# Edits to a minibinder against a YchJ-like protein

The target was the YchJ-like middle NTF2-like domain-containing protein from a Planctomycetota bacterium.

Target sequence: MEPPPAPASPCRSLVRAMKDPCPCGGGDYAACCGRFHSGAEPETAEQCMRARYSAYARKDAAFLVRTSHPLMRAKIDAKGLRASFNAGWQRLEVLAVELGQAGDQTGTVHFKAHAAAGVMEEISRFCRIGGAWVYRDGKRP

Starting binder sequence: GDDEEVARILKLYKTNPFVKRLLKQAKQIEKLLEKRKGKPGSAAYKLLKLMQKTIEVIIAKLVAAPDPKAVVKKYKGTADFIEKQIKILQ

Co-folded model of the target and the binder:
């Protein structure tokens, strides 16, 4: 019921400010990646990538499975997910986006993800399956 | 939240023979597409892309279905067709 832009209650404006920041750095979680974790579809590859990063940070396995290309799902296991969830993700830095817009069928996102133990840098490919953006694969530059 | 759904999907991928067959076909198709990346307008390349898309759709239906056996029965012939085309195009 925390609105919106709508001032739901007199005292709640103070509570809404940075109460639950999105791990991806895009502002309040509920208005950022939380939308996609709650069922809205990412419109761009970058939104999908940011939402997947936030899912790792928030340990949302279901989002990661359903936004993985069918071929990549075969490589997902519980031990690997647990290790990724416990990596201590601190900050996401998006370096470049190529294609991946609302009208595209493919796209790439180049990023650095900063964890306690170090930096993971990847150029990730995304594509549409049934209209929805999914993670296809990635490589280290 | 959806731990049971995640477990169900991952179990499907690990244990369903039809899913394993489709994943193998998808790998073979990917290799054939890479070989032909210089001729993306060719009939062979277009057929490979269509078969790749078809496999992706079938797997999505298997994941969504309350009973994957019905989907397996419906699409077994399609997997047989894809297998034949892969052998022709190798």
């Amino acid at each position: 019921m925390e609105p919106p832009p709508a001032p739901a209650s007199p005292c709640r404006s103070l509570v809404r400010a940075m109460k639950d920041p999105c791990p991806c750095g895009g502002g309040d979680y509920a208005a950022c990646c939380g939308r996609f974790h709650s069922g809205a579809e990412p419109e761009t590859a970058e939104q999908c990538m940011r939402a997947r990063y936030s899912a790792y940070a928030r340990k949302d396995a279901a989002f990661l499975v359903r936004t993985s290309h069918p071929l990549m799902r075969a490589k997902i296991d519980a031990k690997g997910l647990r290790a990724s969830f416990n990596a201590g993700w601190q900050r996401l830095e998006v370096l470049a986006v190529e294609l991946g817009q609302a009208g595209d069928q493919t796209g790439t996102v180049h990023f650095k993800a900063h964890a306690a133990a170090g930096v993971m840098e990847e150029i990730s490919r995304f594509c549409r399956i049934g209209g929805a953006w999914v993670y296809r694969d990635g490589k280290r530059p | 939240g959806d731990d049971e759904e995640v477990a169900r999907i991952l179990k499907l991928y690990k244990t369903n023979p039809f899913v394993k067959r489709l994943l193998k076909q998808a790998k073979q198709i990917e290799k054939l597409l890479e070989k032909r990346k210089g001729k993306p307008g060719s009939a062979a390349y277009k057929l490979l892309k269509l078969m790749q898309k078809t496999i992706e759709v079938i797997i999505a239906k298997l994941v969504a279905a309350p009973d994957p056996k019905a989907v397996v029965k419906k699409y077994k012939g399609t997997a047989d067709f894809i297998e034949k085309q892969i052998k022709i195009l190798q």

All structures and binding outcomes described here were computed, not measured.

## Pro66Ala

Pro66Ala, in a binder loop, was predicted to leave binding about as it was. Neither proline nor alanine made lasting contact with the target, which probably explained the indifference. The starting sequence remained the working design.

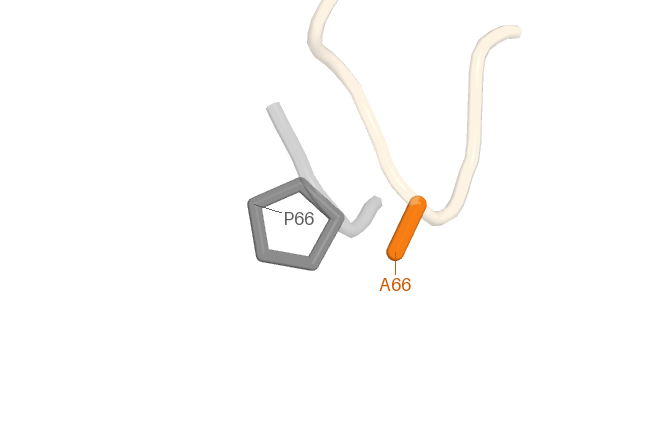
Pro66Ala, with no target residue near enough to draw; close-ups show old side chains in gray, new ones in orange and target residues in blue. Dashes in these pictures mark polar contacts in a single prediction; the discussion ignores those that don't recur across predictions.

## Leu23Tyr

As far as predicted binding went, Leu23Tyr was detrimental and was discarded. Leu23, in the binder's second helix, had rested against target Leu71, whereas the mutant could not be placed reliably. A larger, more polar ring may have fitted poorly where two leucines had met.

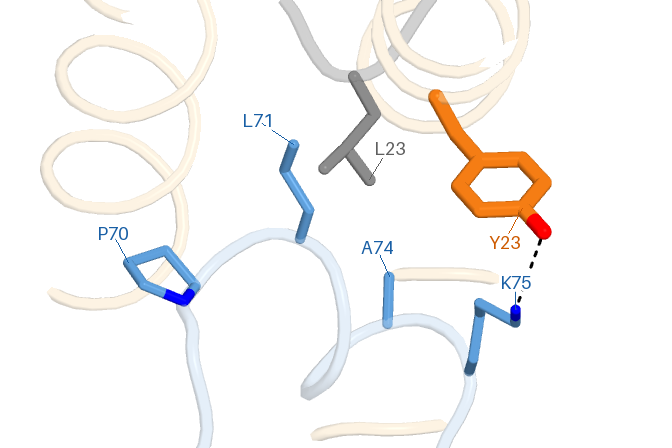
Leu23Tyr beside target Pro70, Leu71, Ala74 and Lys75.

## Glu56Leu

The predictions placed Glu56Leu above the working design, and it was carried forward. Glu56, in the binder's third helix, had hydrogen-bonded to target His69 and packed against His69 and Ile129. Leucine kept the Ile129 contact and exchanged His69 for target Pro70, suggesting that this patch suited a nonpolar side chain. Elsewhere, binder Lys14 gained a hydrogen bond to the backbone of target Ile76, while binder Val6 lost contact with target Val65.

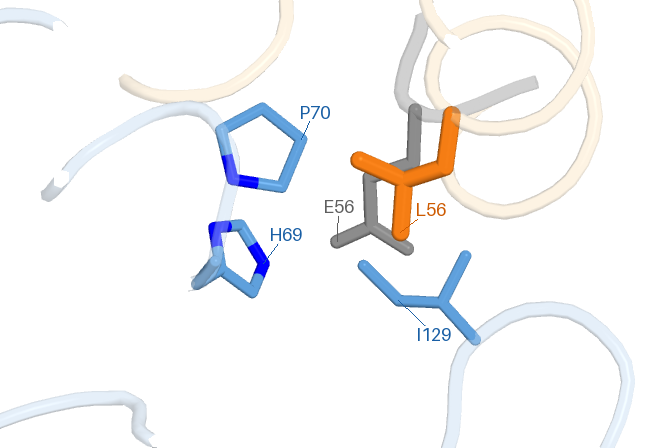
Glu56Leu with target His69, Pro70 and Ile129.

## Lys14Tyr

With Lys14Tyr, the binder's modelled hold became far looser, so lysine stayed. From the first helix, Lys14 had hydrogen-bonded to the backbone of Ile76 in a target loop. The mutant gave no dependable complex, perhaps because a stiff aromatic ring could not follow the path of the flexible lysine.

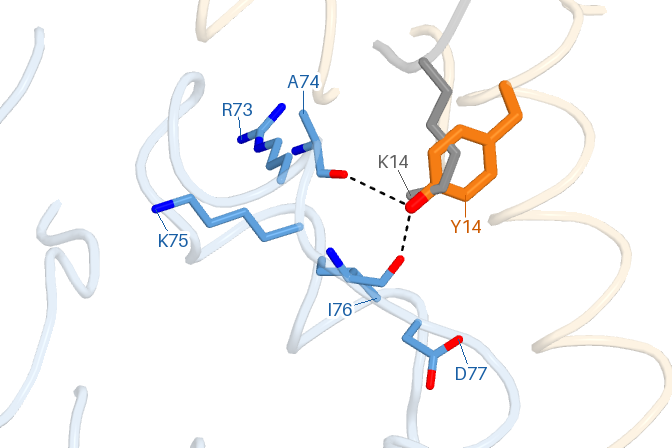
Lys14Tyr alongside target residues Arg73 through Asp77.

## Asp2Asn

The Asp2Asn mutant showed poorer predicted binding and was set aside. Asp2, early in the binder's first helix, had lain against target Ala62; with asparagine, the binder's placement was uncertain. The edit removed a negative charge with little change in size, and the old contact did not explain the loss.

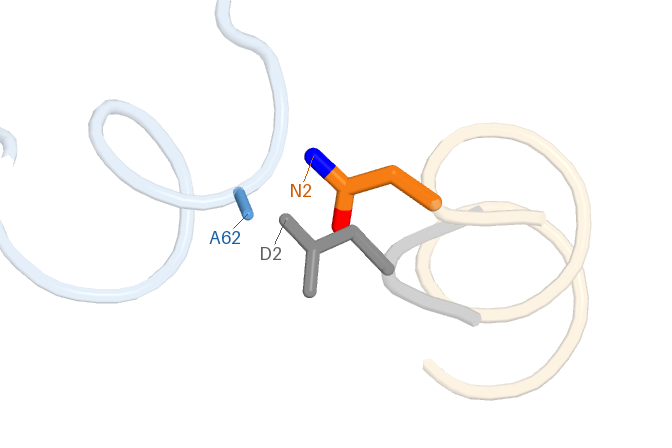
Asp2Asn next to target Ala62.

## Ala26Tyr

Ala26Tyr was expected to come out far ahead of the working design if tested, and it was adopted. Ala26, in the binder's second helix, had touched only target Leu71. Tyrosine preserved that contact and also packed against and hydrogen-bonded to target His69. The gain plausibly came from a ring that covered more surface and carried a hydroxyl out to the target.

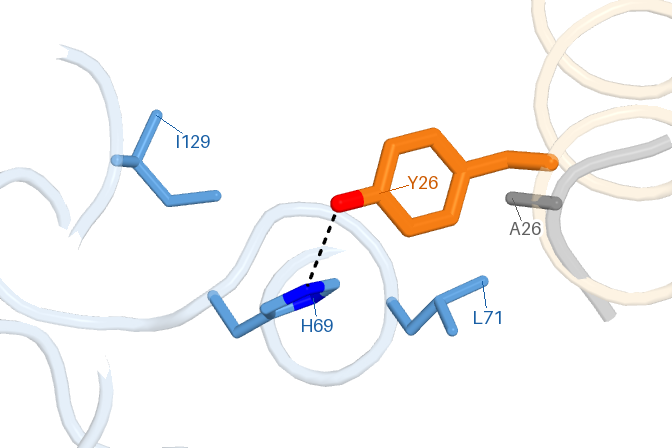
Ala26Tyr with target His69, Leu71 and Ile129.

## Glu30Ala

Glu30Ala, in the binder's second helix, was predicted to weaken binding greatly and was rejected. Glutamate had formed a salt bridge with Arg136 on a target strand, and no trustworthy arrangement emerged for the mutant. Alanine's methyl group presumably left that arginine without a polar neighbour.

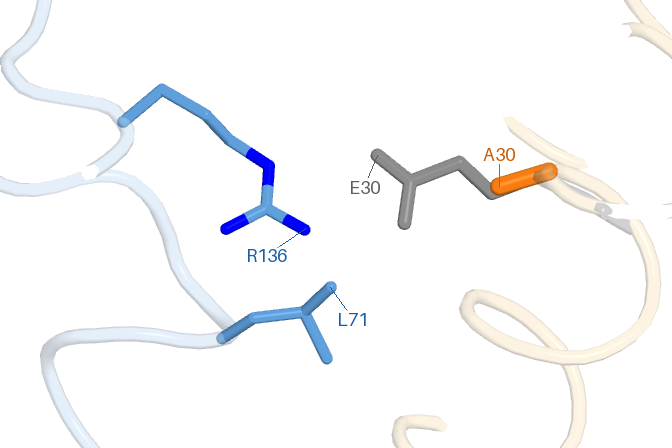
Glu30Ala laid onto the earlier design's pose, with target Leu71 and Arg136.

## Leu56Asp

For computed binding, Leu56Asp was severely detrimental, and leucine was retained. Binder Leu56 had sat against target Pro70 and Ile129, while the mutant had no well-defined placement. Aspartate probably brought a charge to this nonpolar patch while lacking the reach that had let the original glutamate bond to target His69.

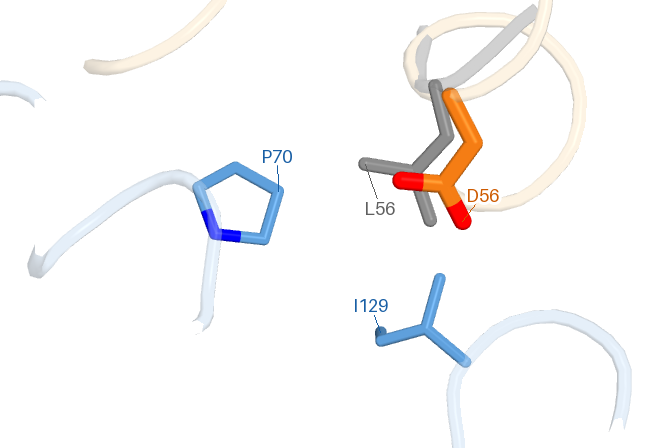
Leu56Asp laid onto the earlier design's pose, with target Pro70 and Ile129.

## Ile9Thr

Modelling placed Ile9Thr roughly level with the working design, which stayed unchanged. Both side chains, in the binder's first helix, only grazed target Val65. So marginal a contact apparently tolerated a smaller, more polar residue.

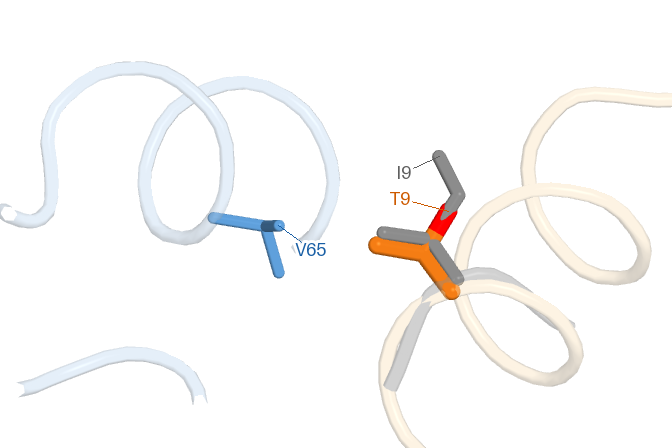
Ile9Thr near target Val65.

## Val63Glu

Val63Glu made the binder's predicted hold far tighter and joined the working design. Valine, in the third helix, had made no persistent contact, but the longer, negatively charged glutamate formed a salt bridge with target Arg73. This pairing seemed to outweigh two losses: the packing of binder Leu10 against target Val65, and a hydrogen bond from binder Tyr13 to the same arginine.

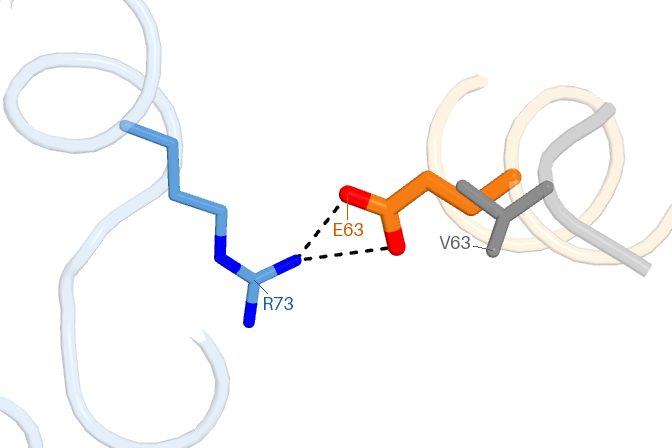
Val63Glu with target Arg73.

## Gln52Met

The Gln52Met mutant showed essentially unchanged binding in the predictions and was not kept. Neither residue, in the binder's third helix, engaged the target consistently. Binder Leu10 regained its contact with target Val65, without evident benefit.

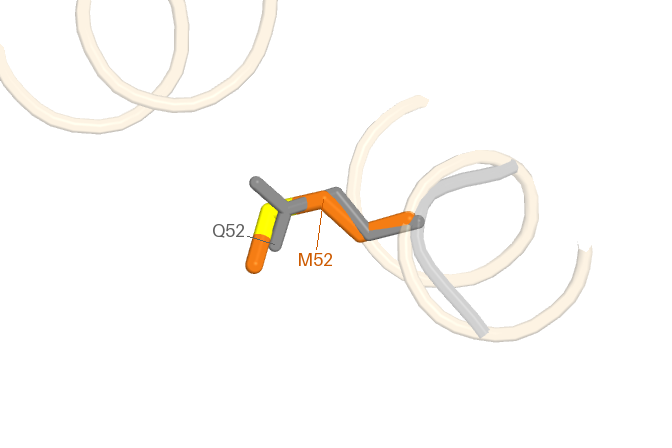
Gln52Met, with no target residue close enough to be drawn.

## Lys27Arg

If tested, Lys27Arg was expected to finish about level with the working design, so lysine remained. Both residues reached from the binder's second helix to lean on target Leu71. Their shared length and positive charge probably made them interchangeable here.

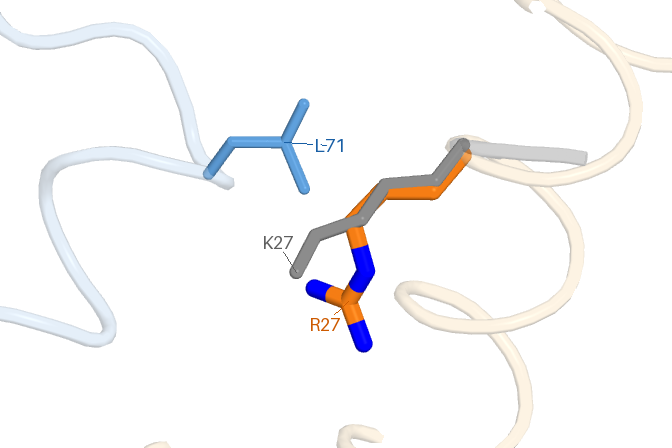
Lys27Arg beside target Leu71.

## Tyr26Arg

Tyr26Arg in the binder sharply weakened modelled binding and was dropped. Tyrosine had covered target His69 and Leu71 and hydrogen-bonded to the histidine; the mutant could not be positioned with confidence. Arginine is also long and can donate hydrogen bonds, so the site appeared to favor an uncharged ring over reach alone.

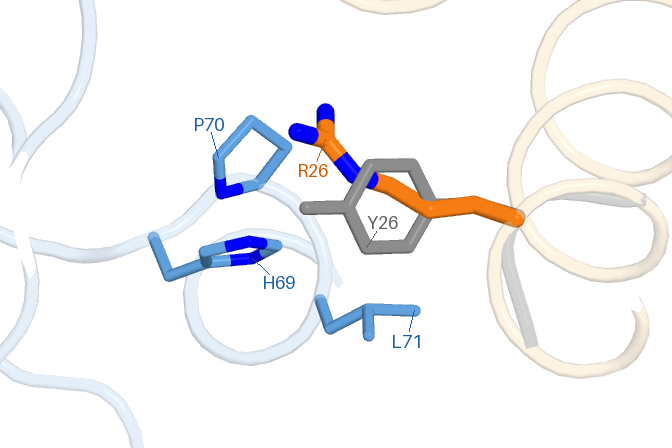
Tyr26Arg laid onto the earlier design's pose, with target His69, Pro70 and Leu71.

## Glu30Asn

In terms of predicted binding, Glu30Asn was about neutral, and the working design kept glutamate. The salt bridge to target Arg136 gave way to glancing contacts with target Leu71 and Arg136, so the bridge itself appeared dispensable. Asparagine may have supplied polarity that alanine lacked, although the alanine mutant predated Val63Glu and the two were not strictly comparable.

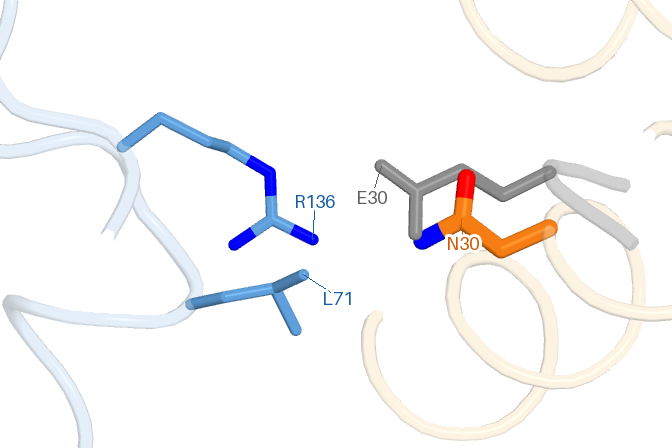
Glu30Asn with target Leu71 and Arg136.

## Tyr13Trp

The calculations put Tyr13Trp far below the working design, and tyrosine was kept. In the binder's first helix, both rings lay against target Pro70, Arg73 and Ala74, so the contacts did not account for the drop. The bulkier indole may have fitted the same surface less well.

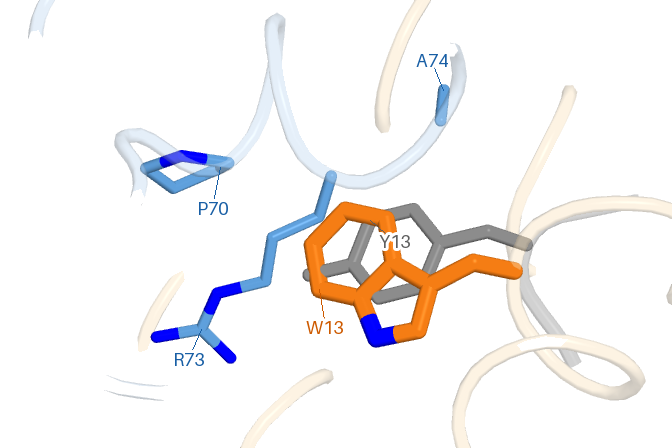
Tyr13Trp with target Pro70, Arg73 and Ala74.

## Leu56Ala

The computed effect of Leu56Ala was a looser hold, and the edit was discarded. Alanine still touched target Ile129 but lost leucine's contact with target Pro70. Binder position 56 therefore seemed to need enough nonpolar bulk to span both.

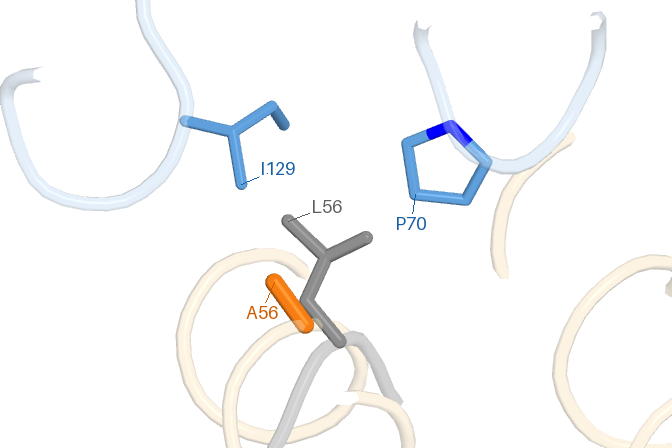
Leu56Ala with target Pro70 and Ile129.

## Glu56Leu + Ala26Tyr + Val63Glu

The best design overall carried Glu56Leu + Ala26Tyr + Val63Glu. It was predicted to bind far better than the starting design, with a confidently modelled interface.

Final binder sequence: GDDEEVARILKLYKTNPFVKRLLKQYKQIEKLLEKRKGKPGSAAYKLLKLMQKTILVIIAKLEAAPDPKAVVKKYKGTADFIEKQIKILQ

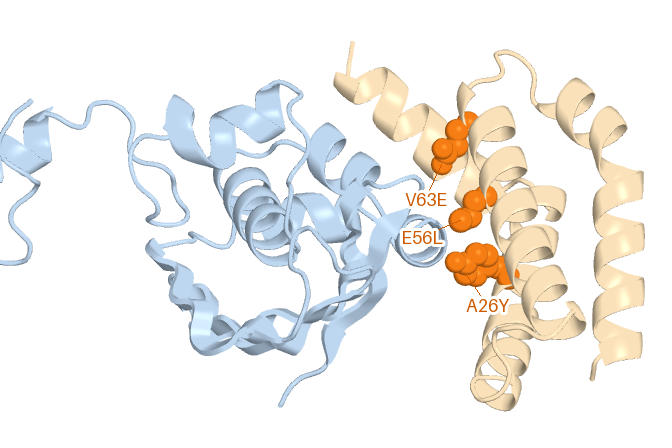
The whole final complex, with the target in pale blue, the binder in pale orange and the side chains of Glu56Leu + Ala26Tyr + Val63Glu as orange spheres.

The predictions favored a binder that gathered its helices around the target stretch from His69 to Ala74. The gains came from a tyrosine at binder position 26 against target His69 and Leu71, a sizeable nonpolar residue at 56 across target Pro70 and Ile129, and a glutamate at 63 paired with target Arg73.

They also favored keeping binder Tyr13 on target Pro70, Arg73 and Ala74, binder Leu23 on target Pro70 and Leu71, and a polar residue, glutamate or asparagine, at binder position 30 near target Arg136. Binder Asp2 and Lys14 each outperformed the one replacement tried, although the Lys14 hydrogen bond was not among the final contacts. Binder positions 9, 27, 52 and 66 tolerated the edits made there.

The choices to avoid in the binder, according to the predictions, were bulkier aromatics at 13 and 23, tyrosine at 14, asparagine at 2, arginine at 26, alanine at 30, and short side chains at 56, above all a charged one.